Side-chain substitutions in a minibinder against a SnoaL-like protein

The target was a SnoaL-like domain-containing protein from Sphingomonas.

Target sequence: MGLSSVDPVTKLELHEVLSRYCWALDHHDAGEWEQLFTVDARFAKCGMDTIEGRAGIMRVPDDIQARGHGNWRHHFTNIIVDRAASGREMKVRAFLTIRDCLTGDPVASADCVILMRRTDHWRIASFEGVSVCKGAGLPRASVGEAEVRVH

Starting binder, the first template: NNLTFDESVKEALKKYNIPMTKKETDELIKLIKKGDKLGILEFLFKWIKKERKEHGPDAAQNADAFATSLEKIMKRFR

Folding the sequences together gives this model.
């Protein structure tokens, strides 16, 4: 896959959306979070049911606050911007990492494919995050069920 | 502002070129008067899907800006 032909200003604007995603989520800014998504957006995380529509997506900051208590930090890195096949959306790939900054523990790592659409401003139309599974490439399929480090 | 609540909603429909039927408009106004924000978003989501099914993927492009204007209308009258 060759280098993207998307202009630099558009790339910066899409990067801003990802930055606002992280800030809104980690600071429980529901108003900013709501504006990052189209009304018909989909939101899918590894192996979980897809959330369809902004109304359902608006619950995500509450869930993150309940689990992380304000101590989680989301980071997007390794960001690649392409024009989506439709031509009206931009396709953004990124790594997502989440760390608990109180405990120092990793919370999650995911590979993300994000479709963004410009309406009155750039908004996420589709978010799909696939966790980088611990068991990827491991030889024993039964290990991943209960064999997390407990010590 | 001199506009009634119903006039404000109708003005927003025109501003954002939202081709809702009279029945759809009346249902939307009911939700807005109740302050049912999640219901408004679910209504708009279903409306967008119907529009795109009937008129192609480019339909309803202004729905997001329209949703924002409805929130402002709710604040002004509540």
């Amino acid at each position: 896959m060759g280098l993207s032909s998307v202009d630099p200003v558009t790339k910066l604007e899409l990067h801003e959306v990802l930055s606002r995603y992280c800030w809104a989520l980690d600071h429980h800014d529901a108003g900013e979070w709501e504006q990052l998504f189209t009304v018909d957006a989909r939101f899918a995380k590894c192996g979980m049911d897809t959330i369809e529509g902004r109304a359902g997506i608006m619950r995500v900051p509450d869930d993150i606050q309940a689990r992380g208590h304000g101590n989680w930090r989301h980071h997007f890195t390794n960001i690649i911007v392409d024009r989506a096949a439709s031509g009206r959306e931009m396709k953004v790939r990124a790594f997502l990492t989440i760390r608990d900054c109180l405990t120092g523990d990793p919370v999650a790592s995911a590979d993300c494919v994000i479709l963004m659409r410009r309406t009155d401003h750039w908004r996420i139309a589709s978010f799909e995050g696939v966790s980088v599974c611990k068991g990827a490439g491991l030889p024993r399929a039964s290990v991943g069920e209960a064999e997390v480090r407990v010590h | 502002n001199n506009l009634t609540f119903d006039e404000s909603v109708k003005e927003a429909l025109k501003k954002y070129n939202i081709p809702m039927t009279k029945k759809e408009t009346d249902e939307l106004i009911k939700l807005i008067k109740k302050g049912d924000k999640l219901g408004i978003l679910e209504f708009l989501f279903k409306w967008i899907k119907k529009e795109r099914k009937e008129h192609g993927p480019d339909a309803a492009q202004n729905a997001d800006a329209f949703a924002t204007s409805l929130e402002k209308i709710m604040k002004r009258f509540r």

None of these binders was made or assayed, so all structures and binding effects are computed predictions.

The first variant, E42S+L44I+I48V, altered the binder's third helix, where E42 lay against target A55, L44 grazed target V39, and I48 rested on target V39 and D40. The modeled complex suggested looser binding, and the template was kept. I44 packed on V39, but S42 barely reached A55 and V48 only brushed D40. The two shortened side chains probably gave up more than I44 gained.

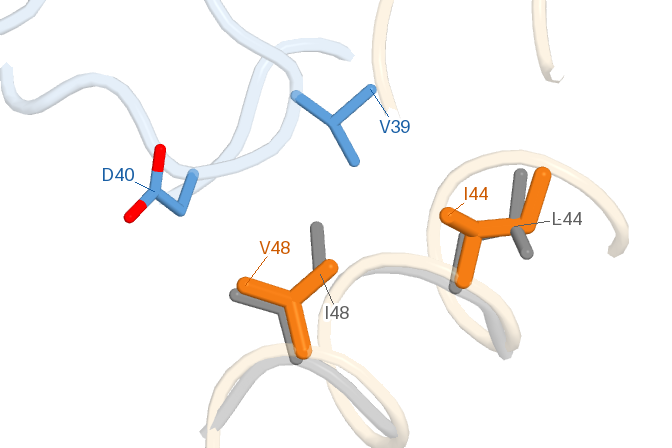
I48V and L44I near target V39 and D40, with old side chains gray, new ones orange and target residues blue. Each close-up shows one of several predicted models, with close polar atoms joined by dashes; the description keeps to bonds found in a majority of the models.

A63W+A67W replaced two alanines in the fourth helix, both lightly touching target V39 and the latter also R54. I would call the pair a heavy loss for predicted binding. No reliable docked arrangement emerged, perhaps because two indole rings could not be accommodated together so near V39.

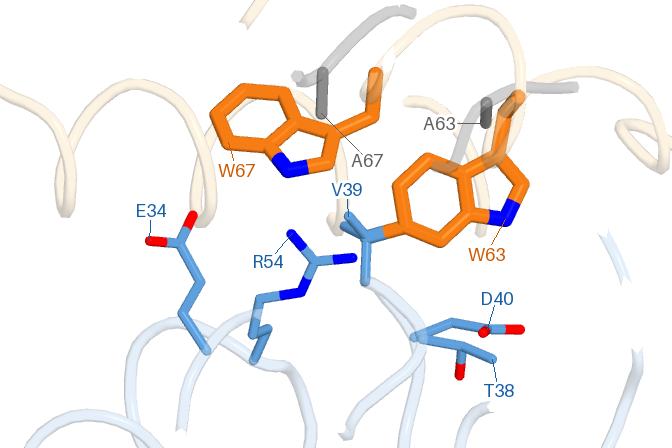
A67W and A63W beside target E34, T38, V39, D40 and R54.

I48K+A65N changed the isoleucine covering target V39 and D40 and an alanine lying against target D120. For this binder, predicted association was strongly disfavored relative to the template. Its placement was uncertain, but burying a charge against V39 may have cost more than pairing with D40 could repay.

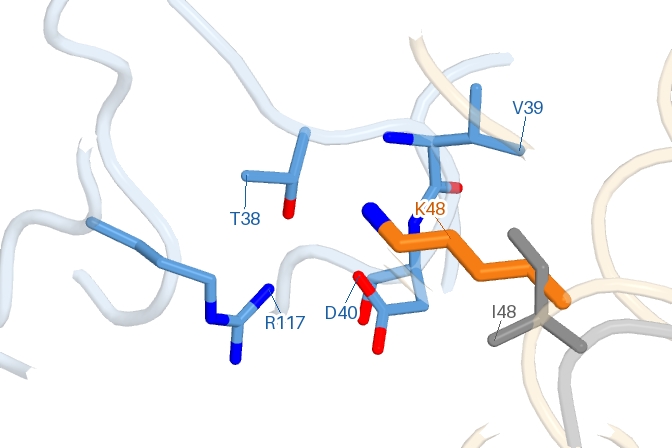
I48K, overlaid on the template's pose, with target T38, V39, D40 and R117.

D58S+D64H removed two binder carboxylates. Loop residue D58 formed a salt bridge with target R88, while D64 bridged to target R54, hydrogen-bonded to the V39 backbone, and fitted against T38, T119 and R123. Introduced together, the substitutions were a severe setback for predicted binding, and the model found no dependable pose. D64 had more to lose, and histidine would be a poor partner for the surrounding arginines.

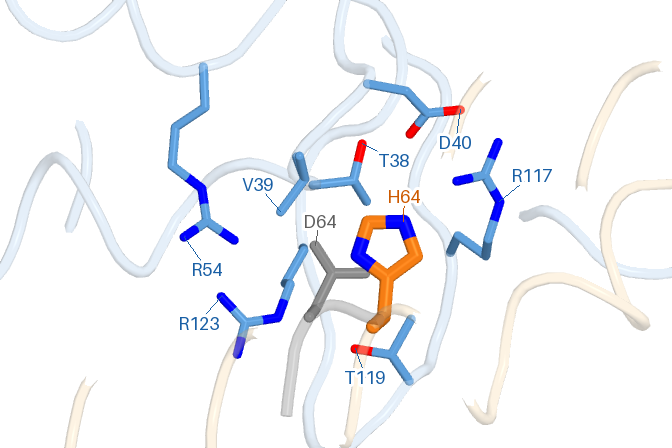
D64H, overlaid on the template's pose, among target T38, V39, D40, R54, R117, T119 and R123.

In L38W+L44W+A67V, the original L38 sat on target A55, while L44 and A67 bordered target V39. Carrying these substitutions, the binder was predicted to be greatly impaired. It could not be docked with confidence; crowding was plausible, since all three side chains grew.

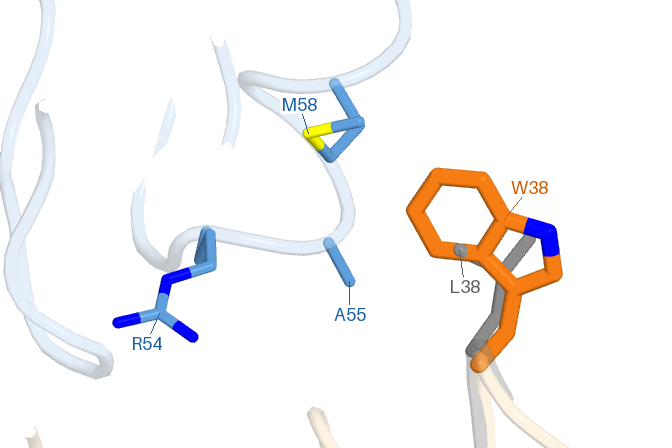
L38W beside target R54, A55 and M58.

L44Q+A67V changed only those two marginal neighbors of target V39. Relative to the template, it seemed in the model to disfavor complex formation sharply, and no trustworthy pose resulted. Such faint original contacts did not explain the loss. The binder's own fold may have suffered from a polar residue at 44 or a β-branched one within the fourth helix.

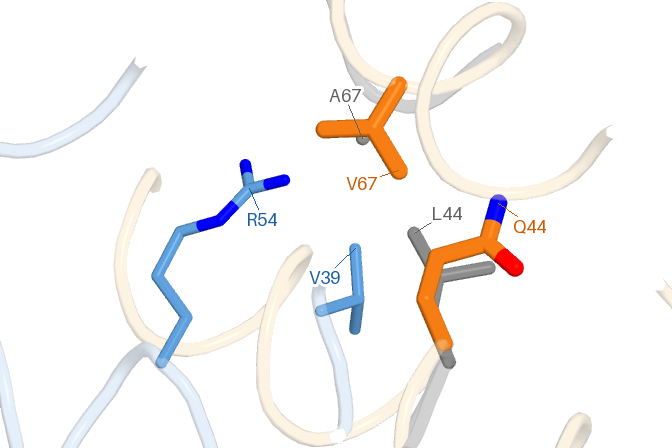
A67V and L44Q near target V39 and R54.

E42N+A63V replaced the glutamate on target A55 and an alanine at the edge of target V39. The modeled complex suggested tighter binding, and this variant became the template. N42 and V63 touched those same residues only lightly, leaving the gain unexplained by contacts. Shedding a negative charge near an acid-rich surface, or adding a little nonpolar bulk, may have helped.

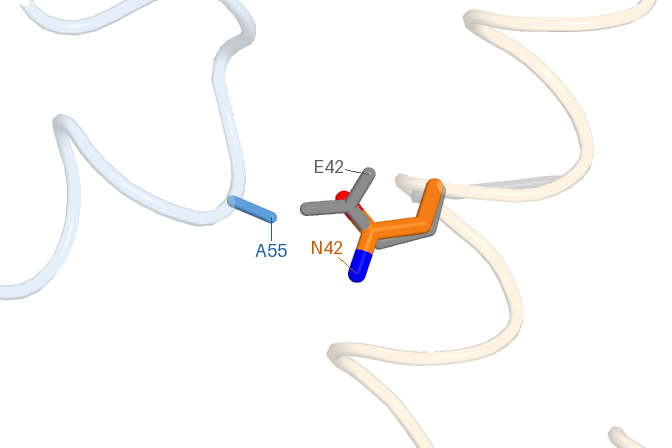
E42N beside target A55.

L38I+D58N exchanged the leucine on target A55 and an aspartate that now only skimmed target R88. I would call it neutral for predicted binding, and the template stood. I38 reached target M58 as well as A55, while N58 had no lasting contact. The charge on binder D58 thus looked dispensable, unless the two changes canceled.

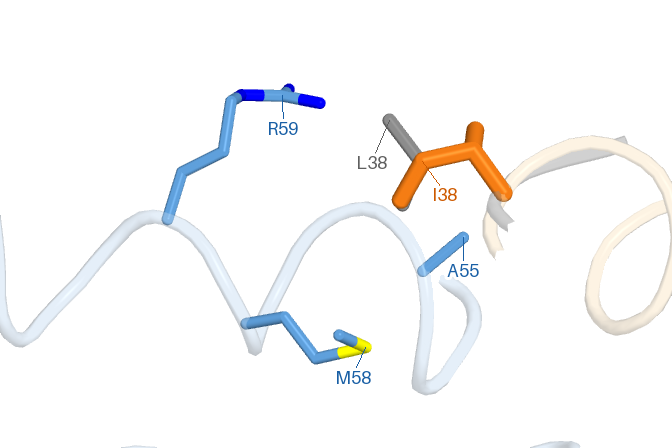
L38I beside target A55, M58 and R59.

N42V+L44I+D64L altered two light contacts, with target A55 and V39, and the aspartate linking target R54 to the V39 backbone. For this binder, predicted association was far less favorable than for the template, with no credible pose. Leucine could form neither a salt bridge nor a side-chain hydrogen bond, and this second failure involving D64 pointed to that residue as an anchor.

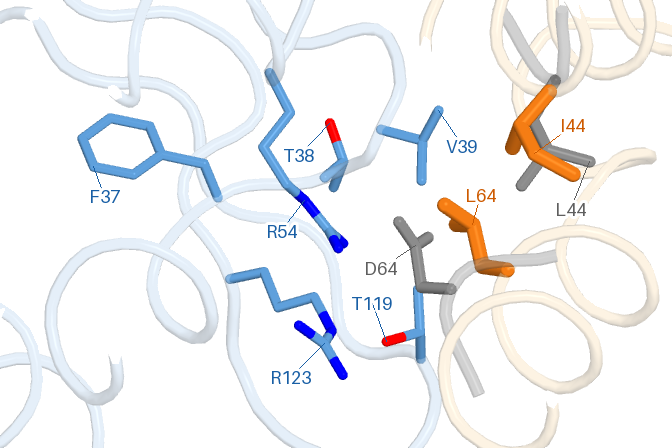
D64L and L44I, overlaid on the template's pose, with target F37, T38, V39, R54, T119 and R123.

F45L+A67Y replaced a phenylalanine lying across target D40, E52 and G53 and the alanine bordering target V39 and R54. The pair was an improvement for predicted binding and was carried forward. L45 retained D40 and G53, while Y67 lightly touched E34, V39 and R54. Elsewhere, binder K49 gained a salt bridge with target E52, and binder V63 and D64 settled onto V39, although A65 left target D120. Removing the ring at 45 may have allowed closer seating and opened E52 to the lysine.

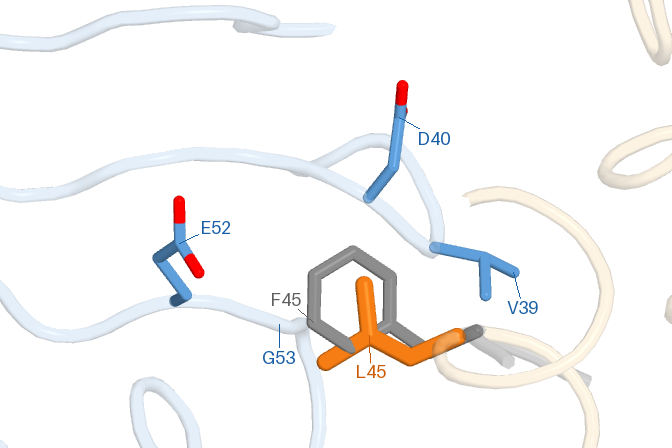
F45L beside target V39, D40, E52 and G53.

I48H+K49R changed the isoleucine on target V39 and D40 and the lysine newly paired with target E52. Carrying both, the binder was markedly impaired in predicted binding. R49 preserved the salt bridge and binder Q61 gained a hydrogen bond to target R88, but H48 merely grazed D40. Binder V63 also slipped off V39, and L38 off target M58. Lost nonpolar packing seemed the likeliest cause.

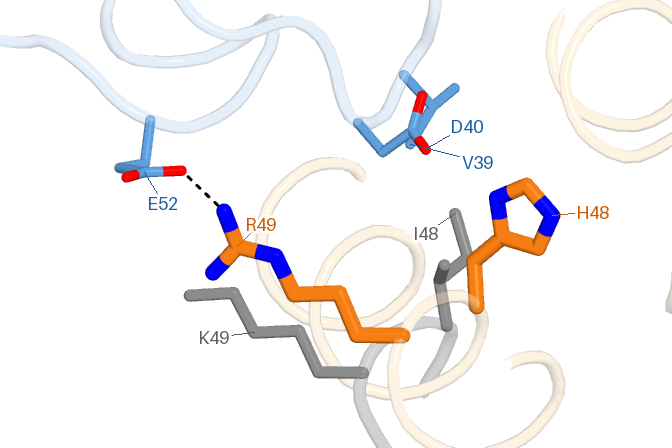
I48H and K49R with target V39, D40 and E52.

R52Y+Q61E replaced a binder arginine that bridged to target D40 despite the nearby target R117, and a loop glutamine just reaching target R88. Relative to the template, it seemed to disfavor the modeled complex strongly, leaving the binder without a reliable placement. Losing the D40 bridge was a reasonable suspect, though the added glutamate could not be excluded.

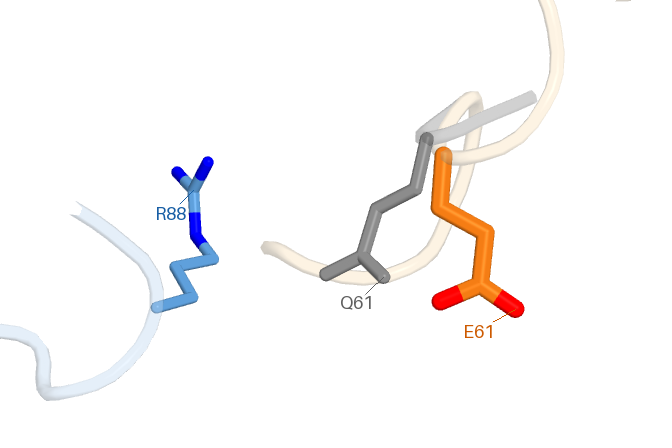
Q61E, overlaid on the template's pose, near target R88.

In L38F+Q61M+A65P, L38 had rested on target A55 and M58, Q61 had brushed target R88, and A65 had no persistent partner. The modeled complex suggested tighter binding, making this the new template. F38 covered the same two residues, M61 packed on target R88 and R117, and P65 grazed target T119. Binder K37 also reached M58, while D64 lost its packing on V39. Methionine probably suited the arginines' aliphatic stems, and proline may have stiffened the early part of the fourth helix, but their contributions were not separated.

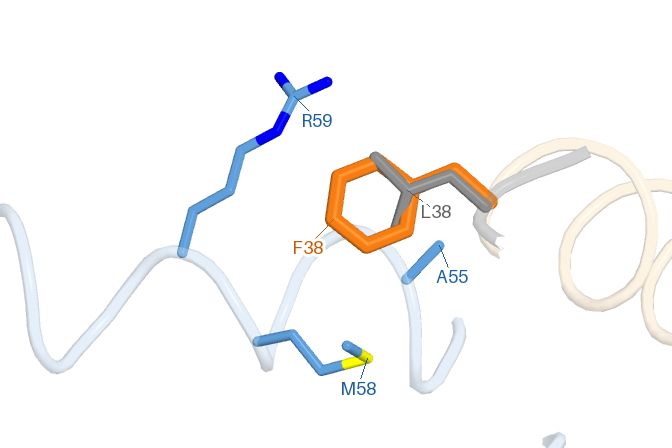
L38F beside target A55, M58 and R59.

L45Y+Y67A changed the leucine now contacting target D40, E52 and G53 and the tyrosine skirting target E34, V39 and R54. I would call it a loss for predicted binding. Y45 hydrogen-bonded to E52, and binder T68 to target Q35, but A67 no longer reached E34, binder L41 left V39, and the K49 salt bridge disappeared. Y45 may have displaced the lysine from E52.

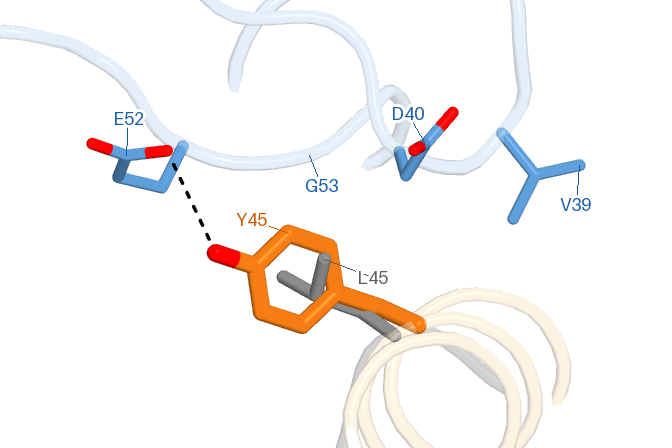
L45Y beside target V39, D40, E52 and G53.

L41F+M61Q replaced the leucine nestled among target V39, R54 and A55 and the methionine on target R88 and R117. For this binder, predicted association was disfavored relative to the template. F41 traded V39 for target E34, and Q61 kept only R88. Either loss of nonpolar contact could have been responsible.

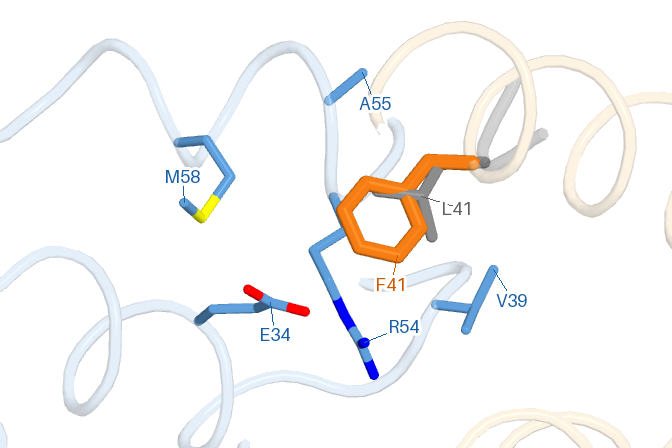
L41F among target E34, V39, R54, A55 and M58.

I32L+I40T+V63A altered two binder isoleucines with no sustained target contact and the valine packed on target V39. The combination was a neutral change for predicted binding and was not adopted. L32 and T40 stayed clear of the target, and A63 barely met V39. Close packing from position 63 therefore appeared optional in this template.

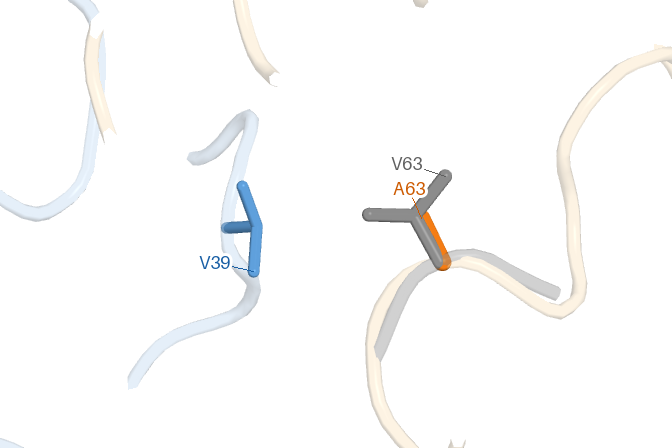
V63A beside target V39.

I48V+E71K shortened the isoleucine on target V39 and D40 and reversed a charge lying near the similarly charged target E34. Carrying these substitutions, the binder was predicted to be much impaired. K71 formed a salt bridge with E34, yet V48 and binder L41 both lost V39. An exposed ion pair apparently could not offset uncovering that valine, echoing the earlier I48V variant.

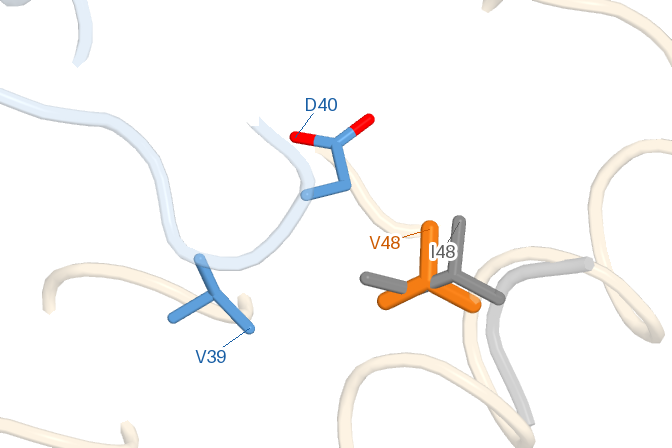
I48V beside target V39 and D40.

D6E+L45Y+M61Q combined a change away from the interface with replacement of the leucine on target D40, E52 and G53 and the methionine on target R88 and R117. Relative to the template, it seemed in the model to disfavor complex formation. E6 made no contact, and Q61 only brushed target R117 and T119. Y45 again hydrogen-bonded to E52 while the K49 bridge vanished, supporting competition between the two.

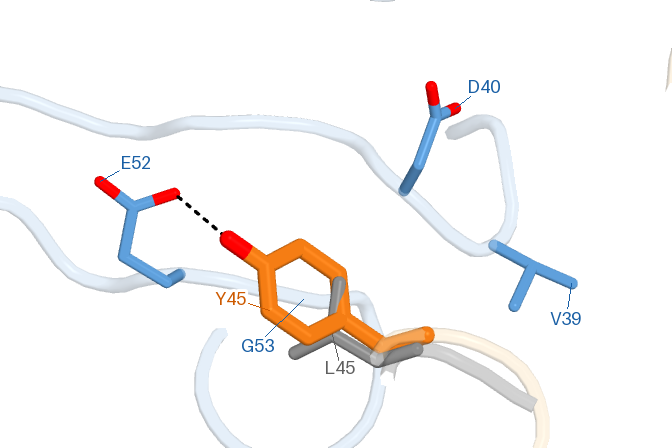
L45Y with target V39, D40, E52 and G53.

F5M+K37T+A60L changed two residues without stable target contacts and a lysine that bridged to target E34 and lay against M58. The modeled complex suggested looser binding. None of the new side chains engaged the target, so losing the lysine's contacts was the simplest explanation, although effects on the fold remained possible.

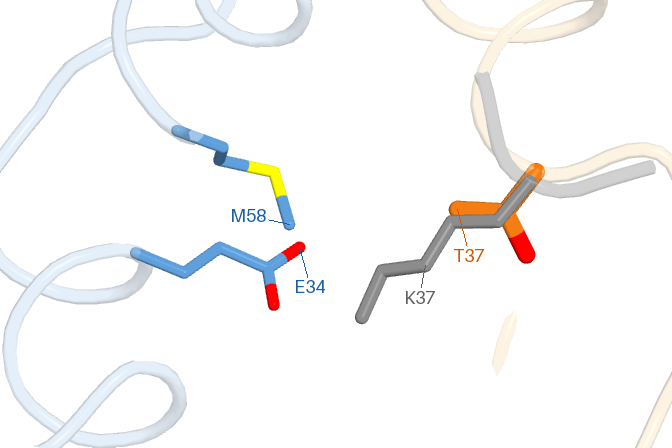
K37T near target E34 and M58.

The best design was therefore the template carrying L38F+E42N+F45L+Q61M+A63V+A65P+A67Y. It was predicted to bind far better than the starting binder, with a confidently modeled interface.

Its sequence: NNLTFDESVKEALKKYNIPMTKKETDELIKLIKKGDKFGILNFLLKWIKKERKEHGPDAAMNVDPFYTSLEKIMKRFR

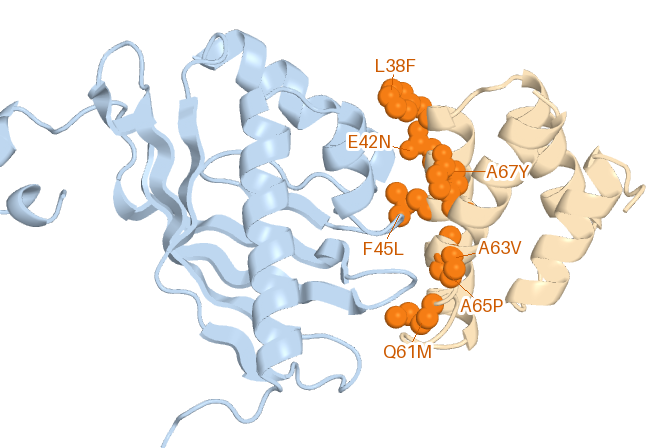
The final complex, with the target pale blue, the binder pale orange and side chains differing from the start as orange spheres.

Overall, the predictions favored nonpolar coverage of target V39 and its surroundings, supported by matched charges. Since substitutions always came in groups, each preference remains an inference. The third helix did best with isoleucine at 48 and leucine at 41 against V39, leucine at 45 over target D40 and G53, and phenylalanine at 38 on target A55 and M58. Binder K37, K49 and R52 supplied positive partners for target E34, E52 and D40, respectively. Aspartate at 64 was favored for engaging target R54 and the V39 backbone, and methionine at 61 for lying along target R88 and R117. Binder positions 58 and 63 appeared more tolerant.

The predictions argued against shortening I48 or making it polar, replacing D64, removing the positive charge at 37 or 52, placing tyrosine at 45 or phenylalanine at 41, and introducing tryptophans in pairs. Every variant that altered L44 also fared worse, despite its slight contact. New hydrogen bonds or salt bridges did not rescue variants that gave up packing on target V39.